# Questions and answers on a designed binder for an ATP-dependent DNA ligase

The target is an ATP-dependent DNA ligase from Pseudonocardiaceae; the chain shown may be one domain of it.

Target sequence: MGIEGCLIKRLDQPYRVGRNGDWIKVRHTVVVDAVVIGATGSPSTPVELLLARPDATGELRRIGLSQPLSPALRAQAGPHLALTGEPPVRVSTGQFGRGETEYKPVHPTLVVEVEVEGSVHAFTNRLRPTVHRLRSDLTLADLYPAP

Starting design, a 71-residue minibinder: SPRENIVAYLAFMAERHRRRRRREGGRARISPRNMRQLERMMRYLRGQPGLSEEERRVLRDAEREFEEAAQ

In silico complex, binder last:
Amino acid sequence: MGIEGCLIKRLDQPYRVGRNGDWIKVRHTVVVDAVVIGATGSPSTPVELLLARPDATGELRRIGLSQPLSPALRAQAGPHLALTGEPPVRVSTGQFGRGETEYKPVHPTLVVEVEVEGSVHAFTNRLRPTVHRLRSDLTLADLYPAP
Amino acid sequence: SPRENIVAYLAFMAERHRRRRRREGGRARISPRNMRQLERMMRYLRGQPGLSEEERRVLRDAEREFEEAAQ
């Protein structure tokens, strides 16, 4: 099974259901492990995490800036972050460049479990990933195929 | 901790790159972006106090492996 399933839920656009609706928008989400490559807010209590996964060549590719973390996750994540020392990087948080923020780059060492939208769009809005929990049991190496 | 994870990652990536070189006859390449990331991690580890013998060995191996890849 690919990263998309058959379970249908209400999505990010207005819908009509039954007598009061003519259609629903069908979306899928998947749960994956991702590594943290940046954070917003204080590094000791990050607000949002910039997430990445290795592609087929082994290059880390950004998958997006997460939704704000729960207070518990903010406290748990901070001790695992180490700034790279690079200047903050601007990233869009909204449609068509609306809502921009900056993240501080961190070494890609913290792995988190995230829920992401399946890749079914070309140039449109994308739901920001939701961090479910830290995967302190994993390292970045675990995101790569076995040697 | 970030230190332990960086050590593990550098060891993994150095071995992975070595295996790629063997498979591809020395043609394995590392992108400039990924090379900068590896260099930052090696610099971070180099700046840490009290590296163990094993940690120093991992760092030296990574430095050698990735210096060659930059050629």

Every structure and every outcome below is computed, not measured, so real experiments could tell a different story.

## 1. Position 5

Q: Is the variant with aspartate in place of Asn5 worth pursuing for binding?

A: Yes, it is predicted to bind better than the starting design. Residue 5 sits early in the binder's first helix. Asn5 packs on the target's Thr109 and its side chain hydrogen-bonds to that residue's backbone. Asp5 keeps the packing but loses the hydrogen bond, so the contacts do not explain the gain. Asp5 is carried forward, and this becomes the best design so far.

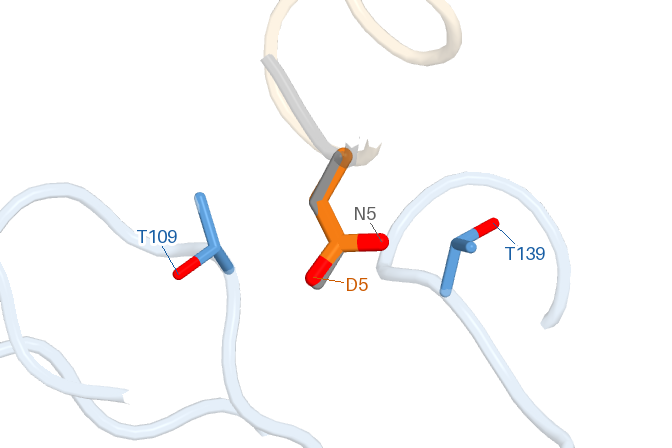
Close-up of aspartate in place of Asn5, with the old side chain gray, the new one orange, and the target's Thr109 and Thr139 blue. Dashes in these pictures mark polar contacts in a single prediction; the description keeps to bonds found in a majority of the models.

## 2. Positions 6, 9 and 40

Q: Weaker or stronger: the binder with phenylalanine in place of Ile6, lysine in place of Tyr9 and alanine in place of Arg40?

A: Weaker, and by a large margin in the prediction. In the best design so far, Ile6 packs on the target's His107 and Thr109. Tyr9, one helical turn further on, packs on Leu140 and hydrogen-bonds to Tyr144. Arg40, in the second helix, packs on Thr84 and Glu86 and forms a salt bridge with Glu86. The model finds no placement for the variant that it trusts, so its new contacts cannot be read. Alanine has no charge to offer Glu86, which may contribute, but the three substitutions cannot be separated. None is kept.

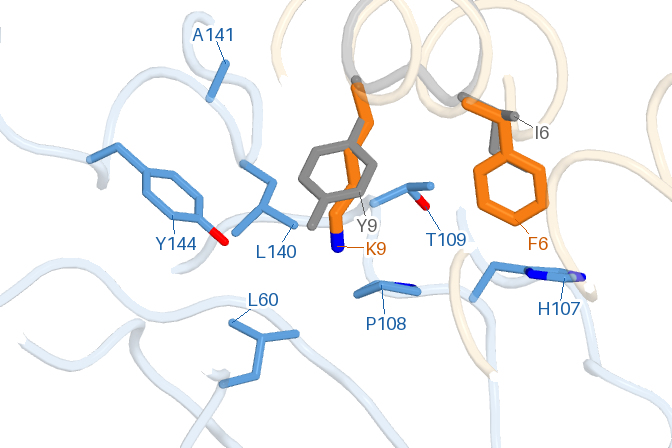
Close-up of lysine in place of Tyr9 and phenylalanine in place of Ile6, laid onto the earlier design's pose, with the target's Leu60, His107, Pro108, Thr109, Leu140, Ala141 and Tyr144.

## 3. Positions 16, 19 and 40

Q: Tag the variant with glutamine in place of Arg16, leucine in place of Arg19 and tyrosine in place of Arg40 with one of: better, worse, tie.

A: Worse, with a large predicted loss. Arg16, in the first helix, packs on the target's Tyr144, and its side chain hydrogen-bonds to the backbone of Thr57. Arg19, a turn later, packs on Pro147. Arg40 holds its salt bridge with Glu86. The variant has no dependable modelled position on the target. All three substitutions remove a positive charge, and losing the one opposite Glu86 is a plausible part of the problem, though the trial does not isolate it. All three arginines stay.

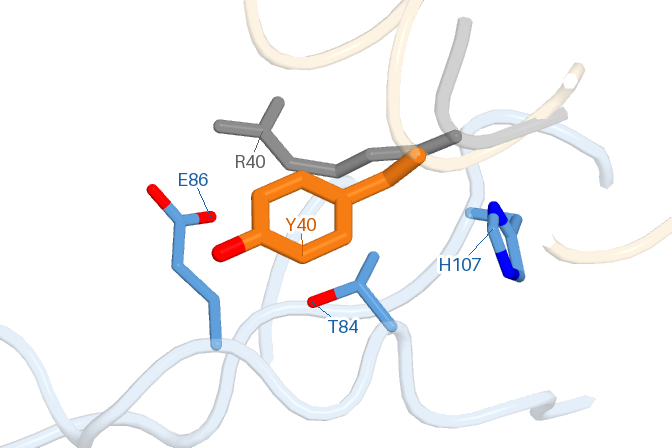
Close-up of tyrosine in place of Arg40, with the target's Thr84, Glu86 and His107.

## 4. Positions 12 and 34

Q: Is the pair of leucine in place of Phe12 and lysine in place of Asn34 expected to be affinity-enhancing or affinity-reducing?

A: Expected to be reducing, by a plain margin. Phe12, on the first helix, packs on the target's Ala141 and Tyr144; Leu12 packs on Ala141 and Pro147 instead, giving up the tyrosine. On the second helix, Asn34 packs on Glu59, while Lys34 makes only slight contact with Gly58 and Glu59. Arg16 also loses its hydrogen bond to the backbone of Thr57. Swapping an aromatic ring for a smaller side chain beside Tyr144 may cost something, but the pair is tested together. Phe12 and Asn34 remain.

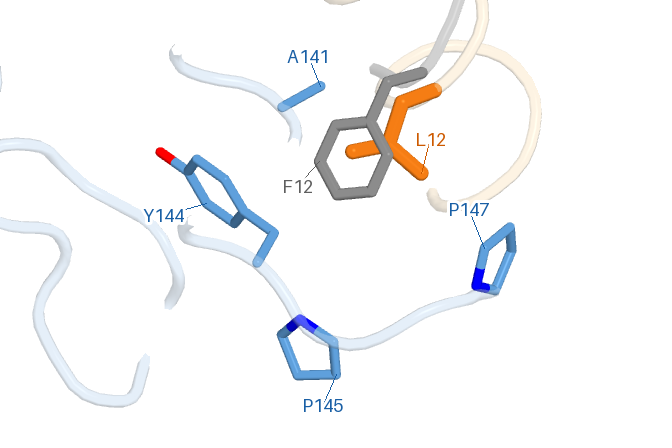
Close-up of leucine in place of Phe12, with the target's Ala141, Tyr144, Pro145 and Pro147.

## 5. Position 9

Q: Is the variant with glutamate in place of Tyr9 worth pursuing for binding?

A: No, it is predicted to bind far worse. This substitution stands alone, so the loss belongs to it. Tyr9 packs on the target's Leu140 and hydrogen-bonds to Tyr144. With Glu9 the modelled complex is too uncertain to yield contacts. A likely reason is that a negative charge is a poor replacement for an aromatic ring beside nonpolar Leu140. Tyr9 stays in the best design so far.

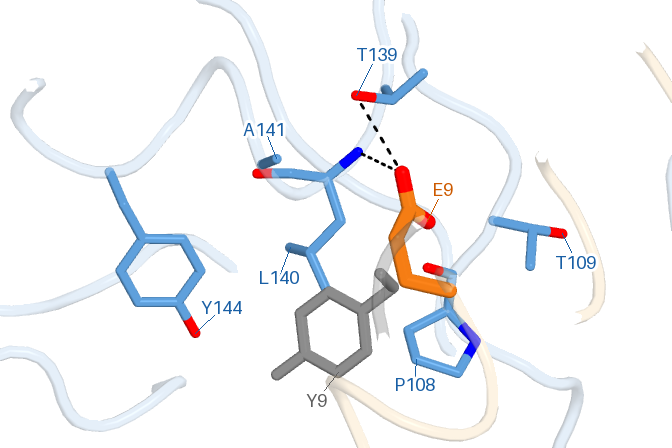
Close-up of glutamate in place of Tyr9, with the target's Pro108, Thr109, Thr139, Leu140, Ala141 and Tyr144.

## 6. Position 9 again

Q: Weaker or stronger: the binder with methionine in place of Tyr9?

A: Weaker, again by a large predicted margin, and again from a single substitution. Methionine is nonpolar, so it could in principle suit Leu140, yet the model does not settle on a reliable pose. Unlike tyrosine, it has no hydroxyl group with which to hydrogen-bond to Tyr144, and that may be what is missed. Tyr9 is retained.

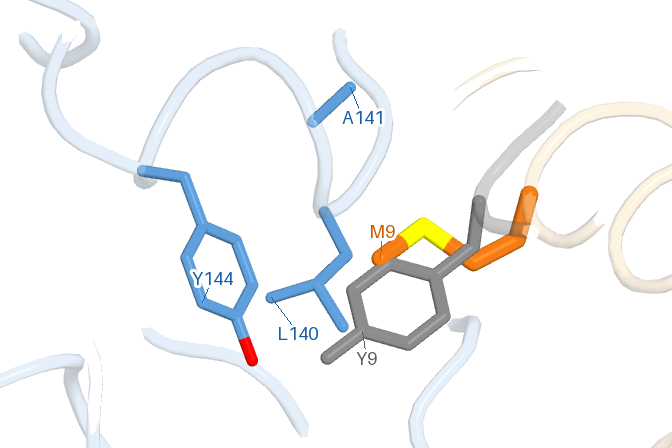
Close-up of methionine in place of Tyr9, with the target's Leu140, Ala141 and Tyr144.

## 7. Positions 2, 42 and 44

Q: Tag the variant with alanine in place of Pro2, alanine in place of Met42 and threonine in place of Tyr44 with one of: better, worse, tie.

A: Worse, by a large predicted margin. Pro2, at the start of the first helix, packs on the target's His80 and Ala82. Tyr44, on the second helix, packs on Ala82 and His107, so the two converge on Ala82. Met42 has no steady contact with the target. The variant's placement is too doubtful to read. Smaller side chains at 2 and 44 probably leave less surface to cover this patch, but no single substitution can be blamed. All three are dropped.

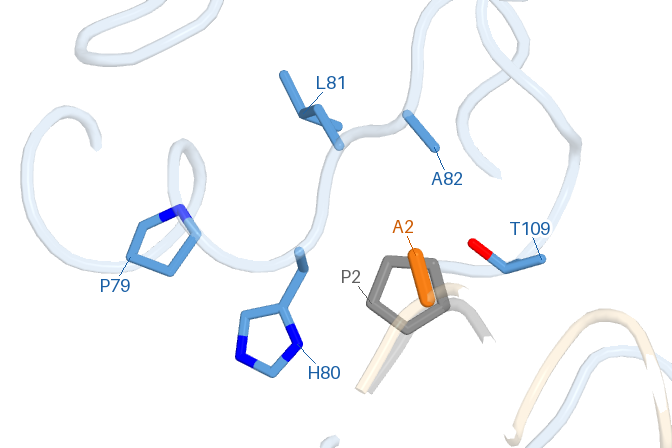
Close-up of alanine in place of Pro2, with the target's Pro79, His80, Leu81, Ala82 and Thr109.

## 8. Positions 5, 33 and 40

Q: Is the set of threonine in place of Asp5, tyrosine in place of Arg33 and histidine in place of Arg40 expected to be affinity-enhancing or affinity-reducing?

A: Expected to be reducing, by a plain margin. Thr5 still packs on the target's Thr109. Arg33 forms a salt bridge with Glu59, although it also lies near the like-charged Arg61; Tyr33 packs on Leu60 and Arg62 instead. His40 keeps the packing on Thr84 and Glu86 but has a hydrogen bond to Glu86 where Arg40 has a salt bridge. Elsewhere, Arg36 gains a salt bridge with Glu86, while Gln37 loses Pro108 and Tyr44 loses Ala82. Losing two charge pairings may outweigh the gains. The earlier residues stay.

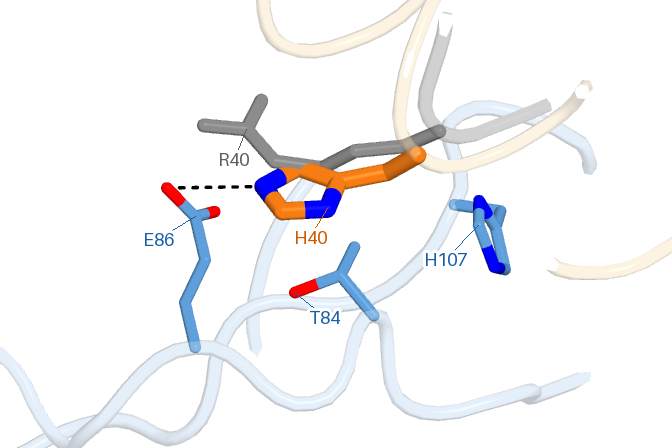
Close-up of histidine in place of Arg40, with the target's Thr84, Glu86 and His107.

## 9. Positions 16 and 40

Q: Is the variant with lysine in place of both Arg16 and Arg40 worth pursuing for binding?

A: No, it is predicted to bind far worse. Both substitutions keep the positive charge. Arg16 packs on the target's Tyr144 and hydrogen-bonds to the backbone of Thr57; Arg40 packs on Thr84 and Glu86 and pairs with Glu86. No trustworthy pose emerges with the lysines. Lysine has fewer hydrogen-bonding groups than arginine, so charge alone may not be enough, though the trial does not show which position matters more. Both arginines are kept.

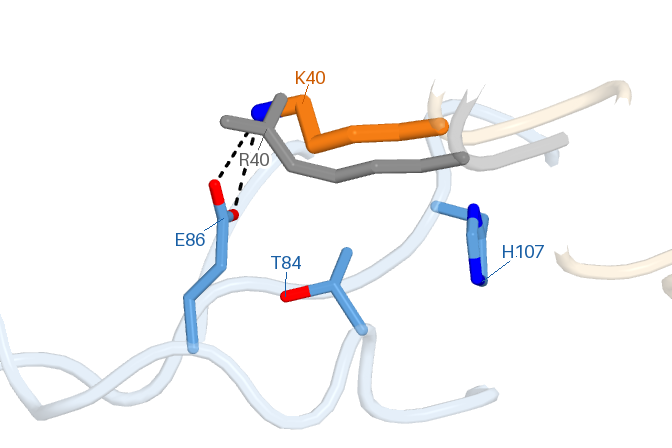
Close-up of lysine in place of Arg40, with the target's Thr84, Glu86 and His107.

## 10. Positions 19, 31 and 44

Q: Weaker or stronger: the binder with tyrosine in place of Arg19, histidine in place of Ser31 and tryptophan in place of Tyr44?

A: Weaker, with a large predicted drop. Arg19 packs on the target's Pro147. Ser31, in the loop between the helices, hydrogen-bonds to Glu59. Tyr44 packs on Ala82 and His107. All three replacements are bulkier or more aromatic than what they replace, or both, and the model cannot place the result with confidence. Crowding is one possible cause, but nothing here shows where it would arise. None of the three goes forward.

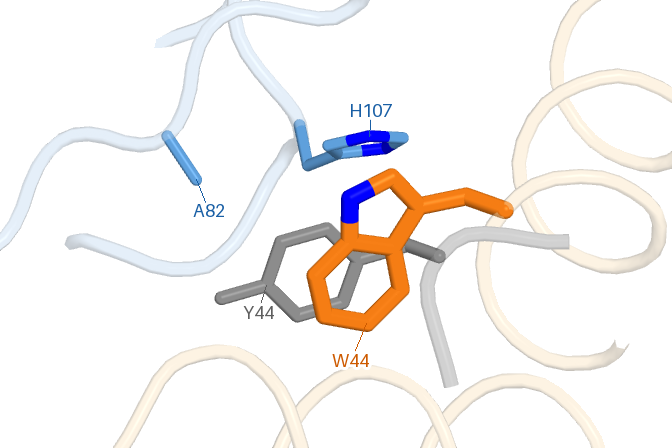
Close-up of tryptophan in place of Tyr44, with the target's Ala82 and His107.

## 11. Position 16

Q: Tag the variant with leucine in place of Arg16 with one of: better, worse, tie.

A: Worse, and far worse in the prediction. This time position 16 is tested alone. Arg16 packs on the target's Tyr144 and reaches the backbone of Thr57 with a side-chain hydrogen bond. Leucine cannot make such a bond, which probably contributes; the variant's own contacts are too uncertain to list. Arg16 stays in the best design so far.

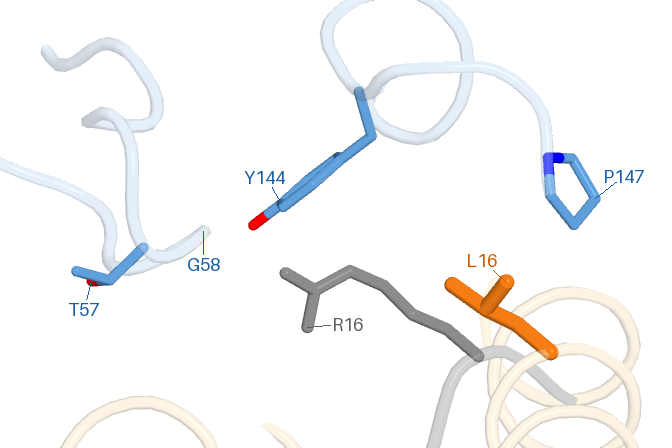
Close-up of leucine in place of Arg16, with the target's Thr57, Gly58, Tyr144 and Pro147.

## 12. Positions 19, 34 and 37

Q: Is the set of isoleucine in place of Arg19, histidine in place of Asn34 and methionine in place of Gln37 expected to be affinity-enhancing or affinity-reducing?

A: Expected to be enhancing, by a large margin. Ile19 still packs on the target's Pro147. His34 only grazes Gly58, Glu59 and Tyr144, where Asn34 packs on Glu59. On the second helix, Met37 keeps Gln37's packing on Pro108 and adds Leu60. Tyr9 and Met13 now pack on Tyr144 and Arg33 packs on Glu59, though Arg16 loses its hydrogen bond to Thr57. A nonpolar side chain at 37 suits Leu60 and Pro108, a likely but unisolated benefit. All three substitutions are carried forward in the new best design so far.

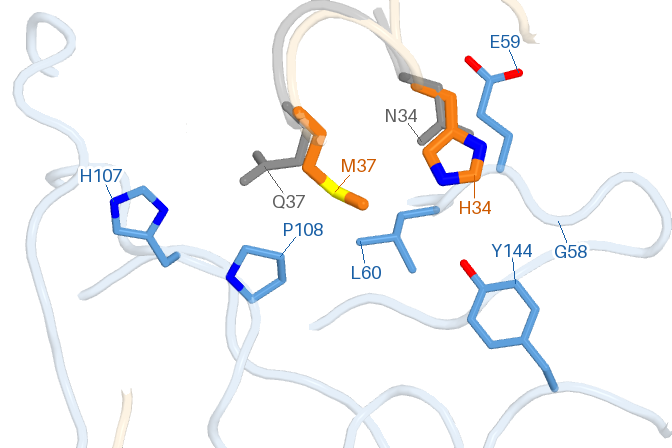
Close-up of histidine in place of Asn34 and methionine in place of Gln37, with the target's Gly58, Glu59, Leu60, His107, Pro108 and Tyr144.

## 13. Positions 5 and 13

Q: Is the variant with asparagine in place of Asp5 and leucine in place of Met13 worth pursuing for binding?

A: No, it is predicted to bind worse, by a plain margin. Asn5 packs on the target's Thr109 and regains the side-chain hydrogen bond to its backbone. Met13 packs on Tyr144, but Leu13 makes only light contact there. Tyr9 also trades Tyr144 for Pro108, and Ile19 loses Pro147. The weakened contact around Tyr144 may outweigh the regained bond, but the pair is not separated. Asp5 and Met13 remain.

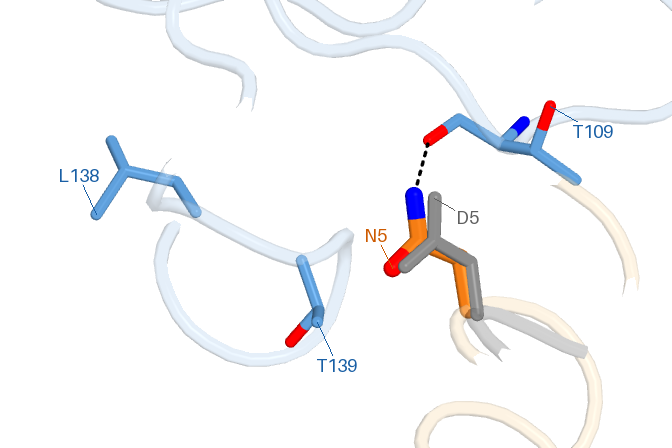
Close-up of asparagine in place of Asp5, with the target's Thr109, Leu138 and Thr139.

## 14. Positions 9, 16 and 34

Q: Weaker or stronger: the binder with glutamate in place of Tyr9, tyrosine in place of Arg16 and asparagine in place of His34?

A: Weaker, by a large predicted margin. Tyr9 now packs on the target's Leu140 and Tyr144 and hydrogen-bonds to Tyr144. Arg16 lightly touches Tyr144, Pro145 and Pro147, and His34 makes similarly slight contacts with Gly58, Glu59 and Tyr144. The variant yields no pose worth interpreting. Glutamate at 9 already fails alone in an earlier background, so it is a reasonable suspect here, not a proven one. The best design so far is unchanged.

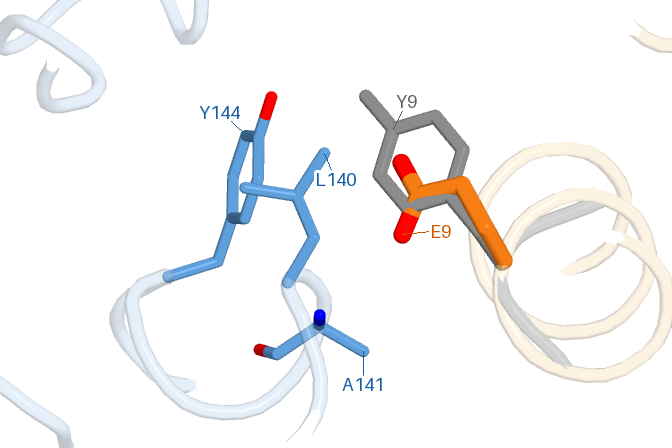
Close-up of glutamate in place of Tyr9, laid onto the earlier design's pose, with the target's Leu140, Ala141 and Tyr144.

## 15. Position 37

Q: Tag the variant with phenylalanine in place of Met37 with one of: better, worse, tie.

A: Worse, by a large predicted margin, from one substitution. Phe37 keeps Met37's packing on the target's Leu60 and Pro108 and adds the target's Ile37. His34 also gains packing on Glu59 and a side-chain hydrogen bond to the backbone of Gly58. Against that, Pro2 loses His80 and Tyr44 loses Ala82. The rigid, bulkier ring may disturb the fit elsewhere, but the contacts do not fully account for so large a loss. Met37 stays.

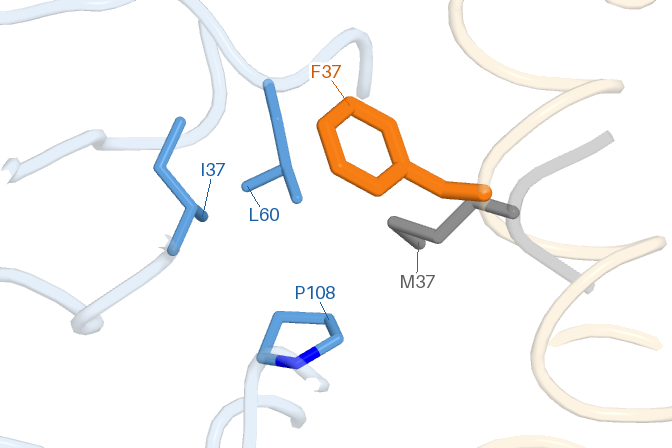
Close-up of phenylalanine in place of Met37, with the target's Ile37, Leu60 and Pro108.

## 16. Position 9, in the newer background

Q: Is glutamate in place of Tyr9, on its own, expected to be affinity-enhancing or affinity-reducing?

A: Expected to be reducing, by a large margin. Here the contacts can be read: Glu9 packs on the target's Thr109 and Leu140 but loses Tyr144 altogether, both the packing and the hydrogen bond. Met13 gains Leu140 and the backbone of Ser31 gains a hydrogen bond to Glu59, while Pro2 loses His80, Ile6 loses Thr109 and Ile19 loses Pro147. A charged side chain against Leu140 is a likely handicap. Tyr9 is kept.

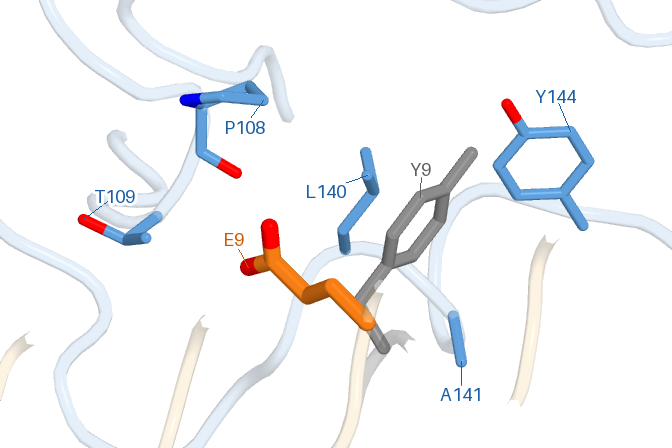
Close-up of glutamate in place of Tyr9, with the target's Pro108, Thr109, Leu140, Ala141 and Tyr144.

## 17. Positions 5 and 9

Q: Is the variant with glutamine in place of Asp5 and asparagine in place of Tyr9 worth pursuing for binding?

A: Yes, it is predicted to bind better, by a plain margin. Gln5 keeps the packing on the target's Thr109, adds Thr139, and hydrogen-bonds through its side chain to the backbone of Leu138. Asn9 gives up Tyr144 but still packs on Leu140, and its side chain hydrogen-bonds to the backbone of Pro108. Met13 gains Leu140 and His34 packs on Glu59, while Ile19 loses Pro147. Uncharged polar side chains able to bond to the target's backbone plausibly help, though the two are not separated. Both are carried forward.

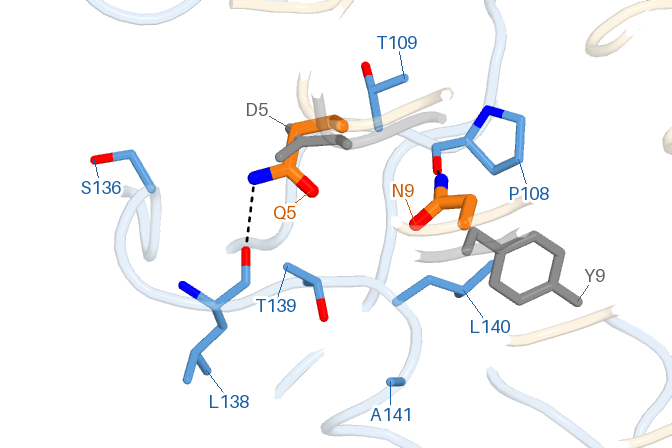
Close-up of asparagine in place of Tyr9 and glutamine in place of Asp5, with the target's Pro108, Thr109, Ser136, Leu138, Thr139, Leu140 and Ala141.

## The overall best

Q: Which design finishes on top?

A: The last one described. It carries Gln5, Asn9, Ile19, His34 and Met37, and is predicted to bind far better than the starting design.

Final design: SPREQIVANLAFMAERHRIRRRREGGRARISPRHMRMLERMMRYLRGQPGLSEEERRVLRDAEREFEEAAQ

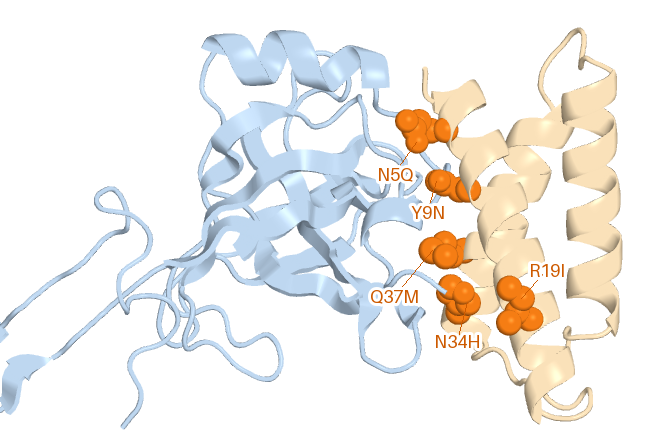
The whole final complex, with the target pale blue, the binder pale orange, and the side chains that differ from the start shown as orange spheres.

## What this target wants from a binder

Q: Which positions carry the interface, and what does each need?

A: On the first helix, the predictions favor uncharged polar side chains at 5 and 9 that reach the target's backbone near Leu138 and Pro108. Position 9 is demanding: glutamate fails alone in two backgrounds and methionine in one, while asparagine succeeds only alongside Gln5. Phe12 and Met13 cover Leu140, Ala141 and Tyr144, and leucine at either position appears only in losing combinations. Arg16 is best left alone: leucine fails by itself, and glutamine, lysine and tyrosine fail in company.

On the second helix, position 37 favors a flexible nonpolar side chain against Leu60 and Pro108; methionine arrives in a winning set, while phenylalanine alone is far worse. Arg40 faces Glu86, and alanine, tyrosine, histidine and lysine there all belong to losing sets, so keeping arginine is the cautious choice. Arg33 and Ser31 both engage Glu59, and Pro2 and Tyr44 cover Ala82; changes at these four are also seen only in losing combinations.

Q: What should be avoided?

A: The predictions speak most clearly against a negative charge at 9, the loss of arginine at 16 and an aromatic ring at 37. They also caution against judging by contacts alone, since Asp5 helps at first despite losing a hydrogen bond, and Phe37 hurts despite gaining a neighbor.